Side-chain swaps in an antibody Fv directed at bacterial mannose-6-phosphate isomerase

The starting design is an antibody Fv that sits mainly on loops of a bacterial mannose-6-phosphate isomerase.

Target sequence: MDRVEREARPWGGFEVLHEEAGFKVKRIEITPGERISLQLHRHRSEHWFVVLGEGLAITGNQETSVSPGASLDIGRNVKHRIENTGQCPLVFIEVQFGEVLDEGDLVRLEDDYGRAT

Starting design: VH: EVQLVESGGGLVQPGGSLRLSCAASGFTETDYADNWVRQAPGKGLEWVSWISRGGINSYYADSVKGRFTISRDNAKNSLSLQMNSLRDEDTAVYYCARSIYSSLSYGMSVWGQGTTVTVSS VL: DIQMTQSPSSVSASVGDRVTITCRASQGINNFLAWYQQKPGKAPKFLIYAASNLQSGVPSRFSGSGSGTDFTLTISSLQPEDFATYYCLQEYGQTSTFGGGTKVEIK

Structure prediction before any mutation:
Amino acid sequence: MDRVEREARPWGGFEVLHEEAGFKVKRIEITPGERISLQLHRHRSEHWFVVLGEGLAITGNQETSVSPGASLDIGRNVKHRIENTGQCPLVFIEVQFGEVLDEGDLVRLEDDYGRAT
Amino acid sequence: EVQLVESGGGLVQPGGSLRLSCAASGFTETDYADNWVRQAPGKGLEWVSWISRGGINSYYADSVKGRFTISRDNAKNSLSLQMNSLRDEDTAVYYCARSIYSSLSYGMSVWGQGTTVTVSS
Amino acid sequence: DIQMTQSPSSVSASVGDRVTITCRASQGINNFLAWYQQKPGKAPKFLIYAASNLQSGVPSRFSGSGSGTDFTLTISSLQPEDFATYYCLQEYGQTSTFGGGTKVEIK
């Protein structure tokens, strides 16, 4: 096991691969049939690059099927979600950039696990 | 240690219904999904249905859509398959199987022993 | 649904032989292919995931290869316990499909 700390979530988990002022890089893994909350961030933008699996991504009002090699840009205050629509793990790299990269910069709009307020 | 045990198989007439159950014990994994797979006498394996850990998504083979329903009760660690409008071709041994997911490994790694369903006049 | 064509349907072989089994998908499935072994009267046993990765405890004489549409399972030196029926399974997307199976029999 690498020394990179994995953080578990009800839908899977993630690892912070790198963090410095102005940007953070995460490897995110979503369990088949699960999805992250529909969410937005007030102070950061994100870029997603899918490396494994299949999913359905929501960005704003757009739905996009994703597979390895797909990428998406997500601006501040843009609602987004990704669902693993396959039977295998969905893995993507997330690059966050902006003023606040704290995990607390998160507004959940809908959540399958009861964490939205 | 880890174990899946099917029950509920039996003899039923065409057009009838039957409910299969699968009891899970000994598992510590948190990232999984469950499957039903069947095998008719002398034939190959046929994937039947799949359900996510949370029970929110379920998928079916075309041959059983509209007739079979997969469900789970996580409080009881149990998986079910409700089979309605049964036909002769549904005669098979029915296995439950758990797909266990890790960072780089996935597949139906744990199987039950199977329960036999016979659909006959 | 994605069709899986598995060949041959049976093979007669002797202990020590190399056995090759193929599966072809009706569309690209990346590497979302698994291999299973089944002996008579038993539940299937998981062998290979992601086309080429051996499940823990599987002997190294088993190997898998391929991506896209064409996949191969190889047993490099057949052992007495390897006489069984082998199945590929595609796991691309929402549904799964087994191949028709390959029965490996003693010659």
């Amino acid at each position: 096991m690498d020394r990179v700390e994995r953080e578990a979530r009800p839908w899977g988990g993630f690892e912070v691969l790198h963090e410095e002022a102005g940007f953070k890089v995460k490897r995110i893994e979503i369990t088949p049939g699960e999805r992250i909350s529909l969410q937005l961030h007030r102070h950061r933008s994100e870029h997603w690059f899918v490396v494994l699996g299949e999913g359905l991504a929501i960005t704003g009002n757009q739905e996009t099927s994703v597979s390895p090699g797909a990428s998406l840009d997500i601006g501040r205050n843009v609602k987004h979600r990704i669902e693993n629509t396959g039977q295998c793990p969905l893995v993507f790299i997330e690059v966050q950039f902006g003023e606040v990269l704290d995990e607390g910069d998160l507004v959940r709009l809908e959540d399958d696990y009861g964490r939205a307020t | 240690e880890v174990q899946l045990v099917e029950s509920g198989g039996g003899l039923v007439q065409p057009g009838g219904s039957l409910r299969l159950s699968c009891a899970a014990s000994g598992f510590t994994e948190t990232d999984y999904a469950d499957n039903w797979v069947r095998q008719a006498p002398g034939k190959g394996l046929e994937w039947v249905s799949w359900i996510s850990r949370g029970g929110i998504n379920s998928y079916y083979a075309d041959s059983v859509k509209g007739r079979f329903t997969i469900s789970r009760d996580n409080a009881k660690n149990s998986l079910s398959l409700q089979m309605n409008s049964l036909r002769d071709e549904d005669t098979a041994v029915y296995y439950c199987a758990r797909s266990i997911y890790s960072s780089l490994s996935y597949g139906m790694s744990v199987w039950g022993q199977g329960t036999t369903v016979t659909v006959s006049s | 649904d994605i069709q899986m064509t598995q060949s041959p349907s049976s093979v007669s072989a002797s202990v020590g032989d190399r056995v090759t089994i193929t599966c072809r998908a009706s569309q690209g499935i990346n590497n979302f292919l698994a291999w299973y072994q089944q002996k008579p009267g038993k539940a299937p046993k998981f062998l290979i995931y992601a086309a080429s990765n051996l499940q823990s405890g599987v002997p190294s004489r088993f190997s898998g290869s391929g991506s896209g549409t064409d996949f191969t399972l190889t047993i490099s030196s057949l052992q007495p316990e390897d006489f069984a029926t082998y199945y590929c399974l595609q796991e691309y997307g929402q549904t799964s499909t087994f191949g028709g199976g390959t029965k490996v029999e003693i010659k």

Residues are numbered sequentially along each chain, not by an antibody scheme. The heavy chain's CDR-H2 lies along target P32, G33 and E34, with heavy W50 resting against target P32, G33 and Q87. In CDR-H3, heavy Y101 covers target T31 and P32, and heavy Y106 covers target C88 and P89. The light chain's CDR-L3 hydrogen-bonds to target Q87. All structures and effects here come from comparing computed models, and none is measured.

With heavy G54->S, the binder is predicted to bind the target more readily. The glycine hydrogen-bonds to target E34 through its backbone alone. Serine keeps that bond and adds one from its hydroxyl, a small donor that seems well suited to the nearby carboxylate. This variant becomes the baseline, the best design so far, on which further swaps are made.

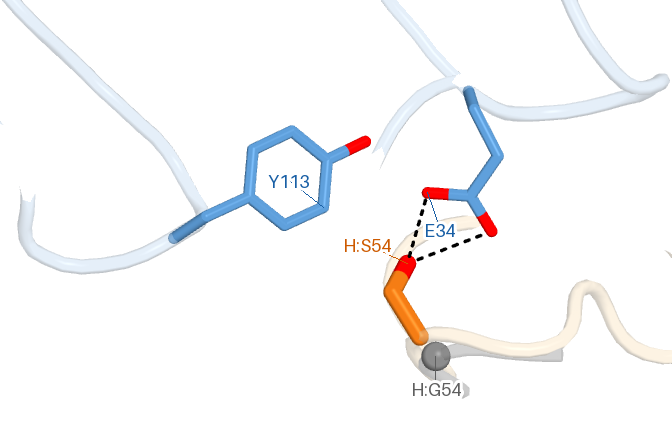
Heavy G54->S beside target E34 and Y113, with the old side chain gray, the new one orange and target residues blue. In every panel, a dashed line is a polar contact in that particular model; some don't hold up in repeat predictions, and the text doesn't count them.

Against the baseline, heavy S52->K + heavy S102->N is predicted to leave a far poorer binder. Heavy S52 sits against target G33, while heavy S102 only grazes target E29. The variant cannot be placed reliably on the target. A long lysine may crowd the close approach to target G33, but neither swap is tested alone. Both serines stay.

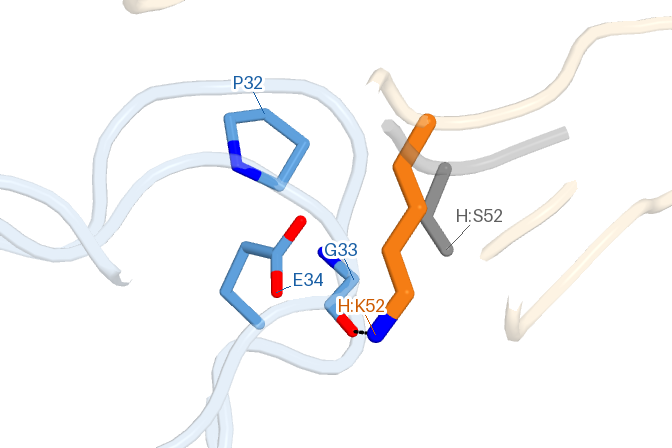
Heavy S52->K beside target P32, G33 and E34.

Upon heavy N57->R, the complex is predicted to form more readily. Asparagine hydrogen-bonds to the backbone of target G33 and to E83, on a target strand. Arginine trades these bonds for a salt bridge with E83, suggesting that this carboxylate is better served by a charged partner. Elsewhere, heavy Y106 gains a hydrogen bond to target E29. The swap joins the baseline.

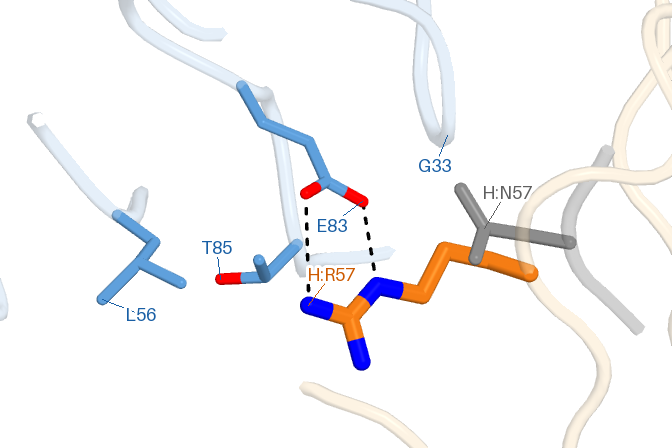
Heavy N57->R beside target G33, E83 and T85.

Carrying heavy W50->V + light G93->T, the binder is expected to bind far less readily. In the baseline, the tryptophan lies against target P32, G33 and Q87 and hydrogen-bonds to Q87, while light G93 pairs backbone to backbone with that same glutamine. No dependable pose emerges. Lost ring surface or a less flexible light-chain loop could be responsible, and both swaps are dropped.

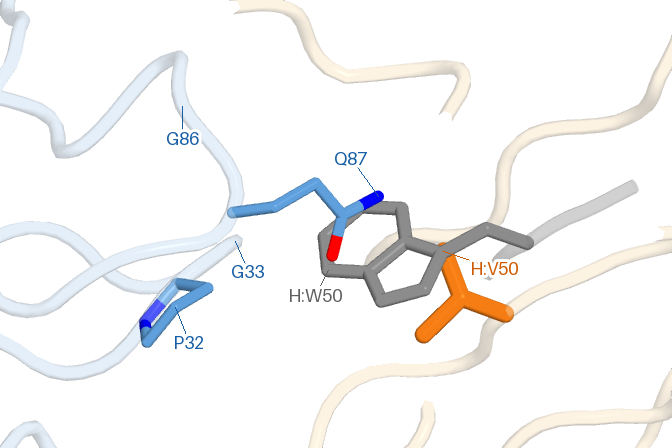
Heavy W50->V beside target P32, G33, G86 and Q87.

Compared with the baseline, heavy W50->L is predicted to make a much poorer binder. The model again finds no reliable placement, this time with only the tryptophan changed. Leucine is hydrophobic but has no broad, flat face to lay against target P32, so hydrophobicity alone appears insufficient. The baseline stands.

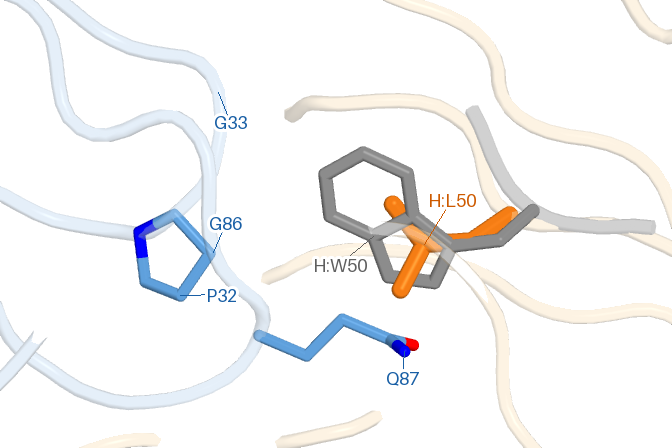
Heavy W50->L beside target P32, G33, G86 and Q87.

Upon heavy W50->Y, the complex is expected to form far less readily. Tyrosine offers both an aromatic ring and a hydrogen-bond donor, yet its contacts cannot be read because the pose is uncertain. The site around target P32 probably depends on the size and shape of tryptophan's double ring, which is retained.

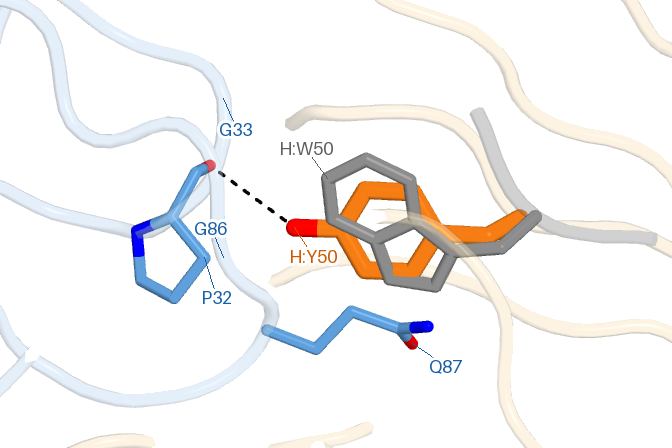
Heavy W50->Y beside target P32, G33, G86 and Q87.

With heavy I56->R + heavy Y59->R + light E91->N, the binder is predicted to bind more readily. Heavy I56 rests against target R35 and D112. Its replacement makes salt bridges with target E83 and D112, although it brings positive charge close to R35. Heavy R59 keeps the tyrosine's hydrogen bond to the backbone of target T85.

Light N91 presses against target Q87 and bonds to it through the backbone, where the glutamate made only glancing contact. Light G93 and T95 also gain backbone bonds to that glutamine, while heavy W50 loses its hold on it. This comparison cannot divide the credit, and all three swaps enter the baseline.

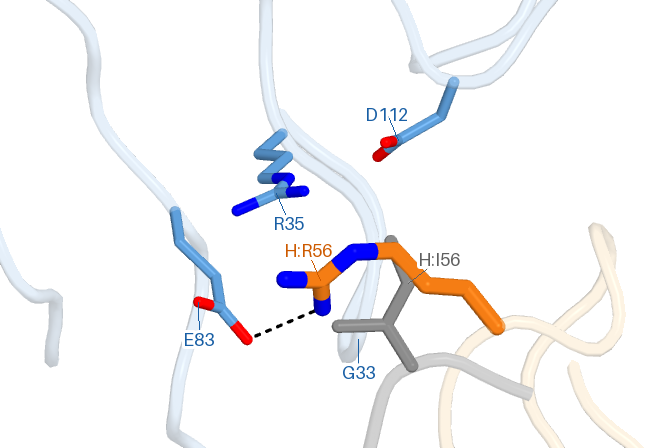
Heavy I56->R beside target R35, E83 and D112.

Against this baseline, heavy R56->I is predicted to leave binding about unchanged. Isoleucine gives up both salt bridges and simply leans on target D112, while heavy R57 now lies near target R35. The bridges evidently bring little net benefit, perhaps because repulsion from target R35 offsets them. The baseline keeps heavy R56.

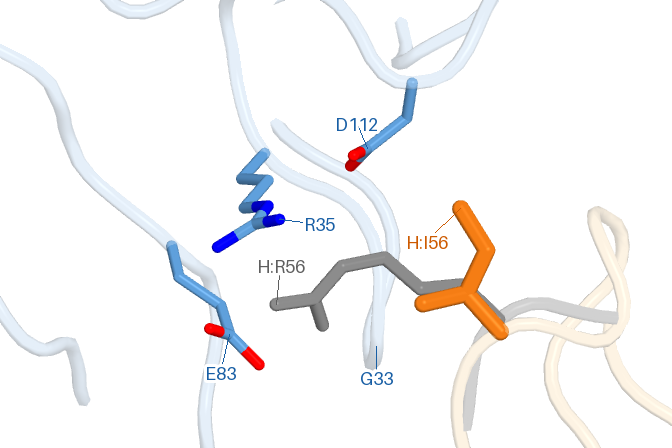
Heavy R56->I beside target R35, E83 and D112.

Upon heavy W50->E, the complex is predicted to form far less readily. The tryptophan covers target P32, whereas glutamate finds no lasting contact. The salt bridge from heavy R57 to target E83 also disappears, as do the backbone bonds from light N91 and T95 to target Q87. The ring therefore seems to help position its neighbours, and it stays.

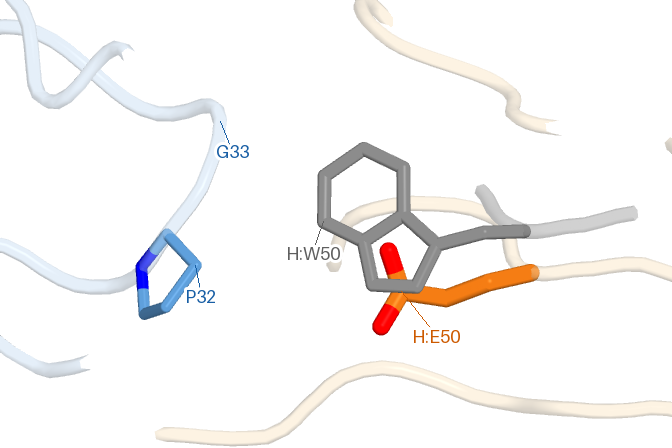
Heavy W50->E beside target P32 and G33.

With heavy S54->H, the binder is expected to bind less readily. Serine's hydrogen bonds to target E34 are lost, and histidine only brushes target E34 and Y113. The pose shifts, giving heavy R53 a salt bridge to target E34 but costing heavy D31 its bonds to target R6 and T31. The ring is probably too bulky here, so serine remains.

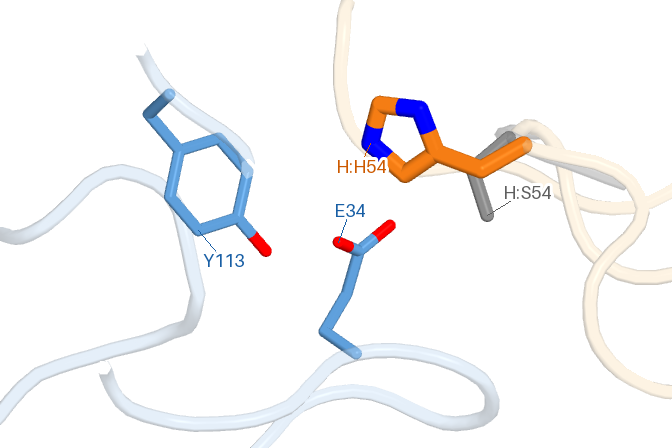
Heavy S54->H beside target E34 and Y113, with the old binder laid onto the new pose.

Relative to the baseline, heavy R57->N + heavy Y106->M is predicted to give a poorer binder. Asparagine restores its hydrogen bonds to target G33 and E83 but forfeits the salt bridge. Methionine covers target C88 and P89 as tyrosine does. The earlier single swap at heavy 57 points to the lost charge, though methionine may contribute. Neither is kept.

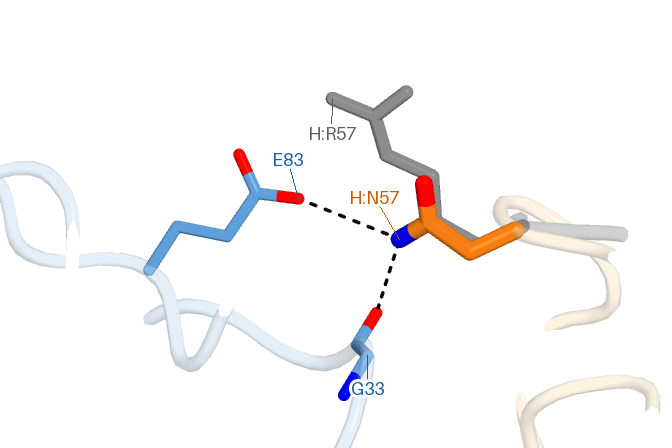
Heavy R57->N beside target G33 and E83.

Upon heavy Y106->F, the complex is predicted to form about as readily as before. Both rings lie against target C88 and P89, which suggests that this nonpolar patch has little need of the hydroxyl. The baseline retains tyrosine.

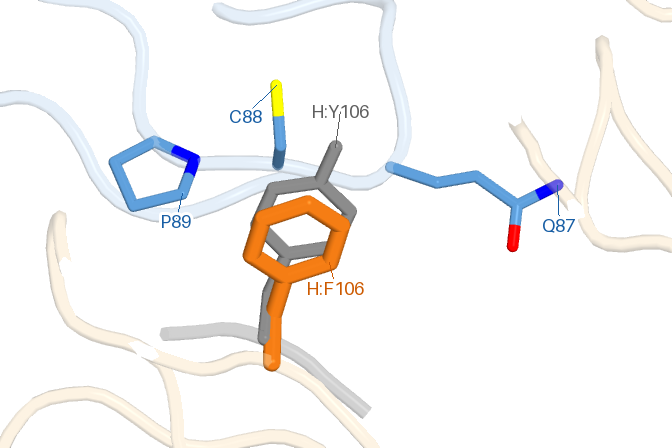
Heavy Y106->F beside target Q87, C88 and P89.

Carrying heavy Y32->R + heavy Y101->S, the binder is predicted to bind far less readily. Heavy Y32 scarcely reaches target T31, but heavy Y101 spreads across target T31, P32 and P89. The variant has no trustworthy pose. Removing the more engaged ring is the likelier cause, although the new arginine cannot be excluded. Both tyrosines stay.

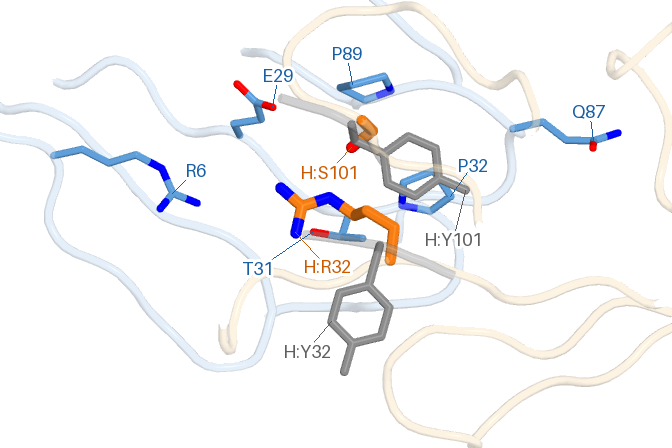
Heavy Y32->R + heavy Y101->S near target R6, T31, P32 and P89, with the variant laid onto the earlier design's pose.

Against the baseline, heavy R53->Y + heavy R59->F + light S96->N is expected to leave a poorer binder. Heavy Y53 keeps the backbone bond to target E34 and adds packing against target E34 and Y113. Heavy F59 cannot hydrogen-bond to the backbone of target T85 and rests on target Q87 instead. Light N96 bonds to that glutamine as serine does, but light N91 loses its grip on it, and heavy D31 loses its bond to target T31. The added packing may not repay the lost polar contacts, and the set is dropped.

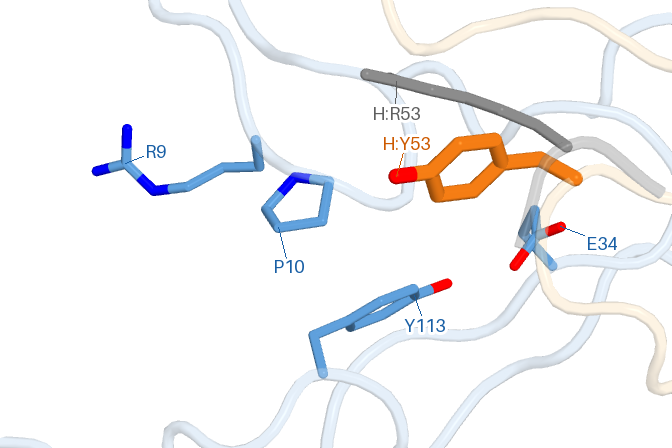
Heavy R53->Y beside target R9, P10, E34 and Y113.

Upon heavy R56->I + light N91->E, the complex is predicted to form more readily. Isoleucine lies against target R35 and D112 without the arginine's salt bridges or repulsion, though heavy R57 now sits near R35. Because that swap alone changes little, the gain appears to need light E91. The contacts do not explain why, since glutamate and asparagine engage target Q87 alike. Both swaps enter the baseline.

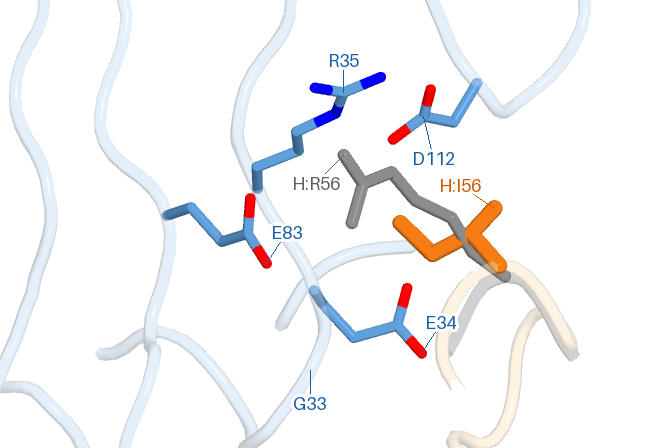
Heavy R56->I beside target E34, R35, E83 and D112.

With heavy D31->H, the binder is predicted to bind less readily. Aspartate forms a salt bridge with target R6 and a hydrogen bond to target T31. Histidine instead bonds to the backbone of target R9 and G12 and touches G12, apparently a poor exchange for the charge pair. Aspartate stays.

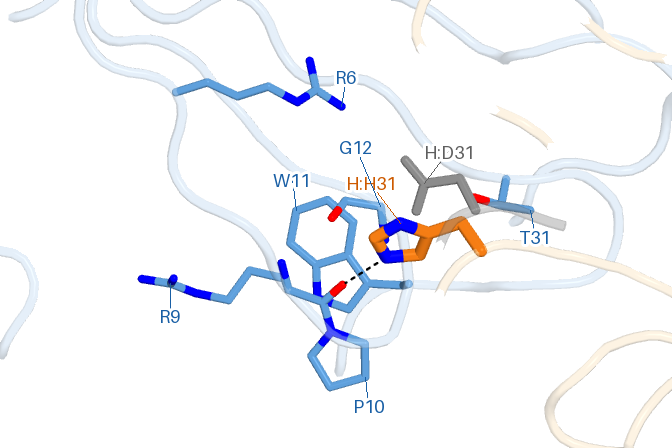
Heavy D31->H beside target R6, R9, G12 and T31.

Compared with the baseline, heavy I56->W is predicted to make a poorer binder. Tryptophan still touches target R35 but leaves target D112 to pack against and hydrogen-bond with target E83. Heavy W50 gains contacts, while heavy D31 loses its bond to target T31 and heavy R59 its bond to the backbone of target G86. The extra bulk may unsettle the wider interface, and the swap is dropped.

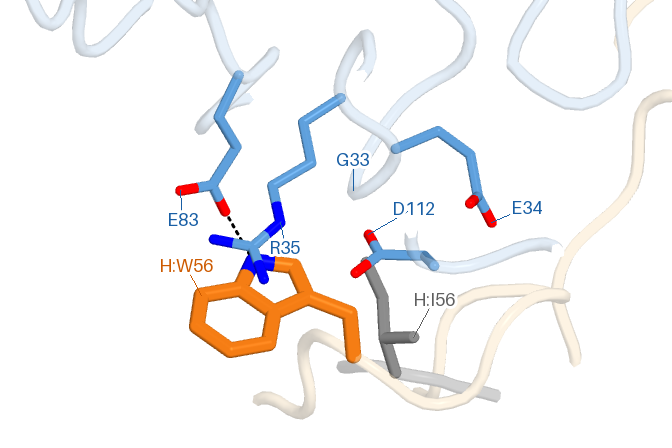
Heavy I56->W beside target R35, E83 and D112.

The best design of the series is the start with heavy G54->S + heavy N57->R + heavy Y59->R: VH: EVQLVESGGGLVQPGGSLRLSCAASGFTETDYADNWVRQAPGKGLEWVSWISRSGIRSRYADSVKGRFTISRDNAKNSLSLQMNSLRDEDTAVYYCARSIYSSLSYGMSVWGQGTTVTVSS VL: DIQMTQSPSSVSASVGDRVTITCRASQGINNFLAWYQQKPGKAPKFLIYAASNLQSGVPSRFSGSGSGTDFTLTISSLQPEDFATYYCLQEYGQTSTFGGGTKVEIK

It is predicted to bind far better than the start, with moderate confidence in the modelled interface. Since heavy 56 and light 91 end as they began, heavy Y59->R alone separates it from the weaker predicted binder carrying just the other two swaps.

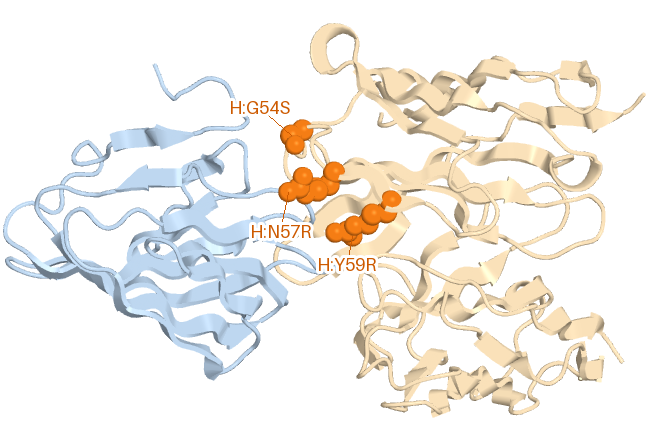
The final complex, with the target pale blue, the binder pale orange and the side chains that differ from the start as orange spheres.

The predictions favor an aromatic centre: tryptophan at heavy 50 against target P32, probably tyrosine at heavy 101 beside it, and either tyrosine or phenylalanine at heavy 106 over target C88 and P89. Around it they favor matched polar partners, with heavy D31 for target R6, a small heavy S54 for target E34, heavy R57 for target E83, and heavy R59 for the target backbone near T85 and G86. The light chain's CDR-L3 holds target Q87 largely through its backbone, with glutamate preferred at light 91 when heavy 56 is isoleucine. They disfavor replacing heavy W50, putting bulky rings at heavy 54 or 56, and, less certainly, lengthening heavy 52. New contacts are a poor guide when they come at the expense of bonds elsewhere.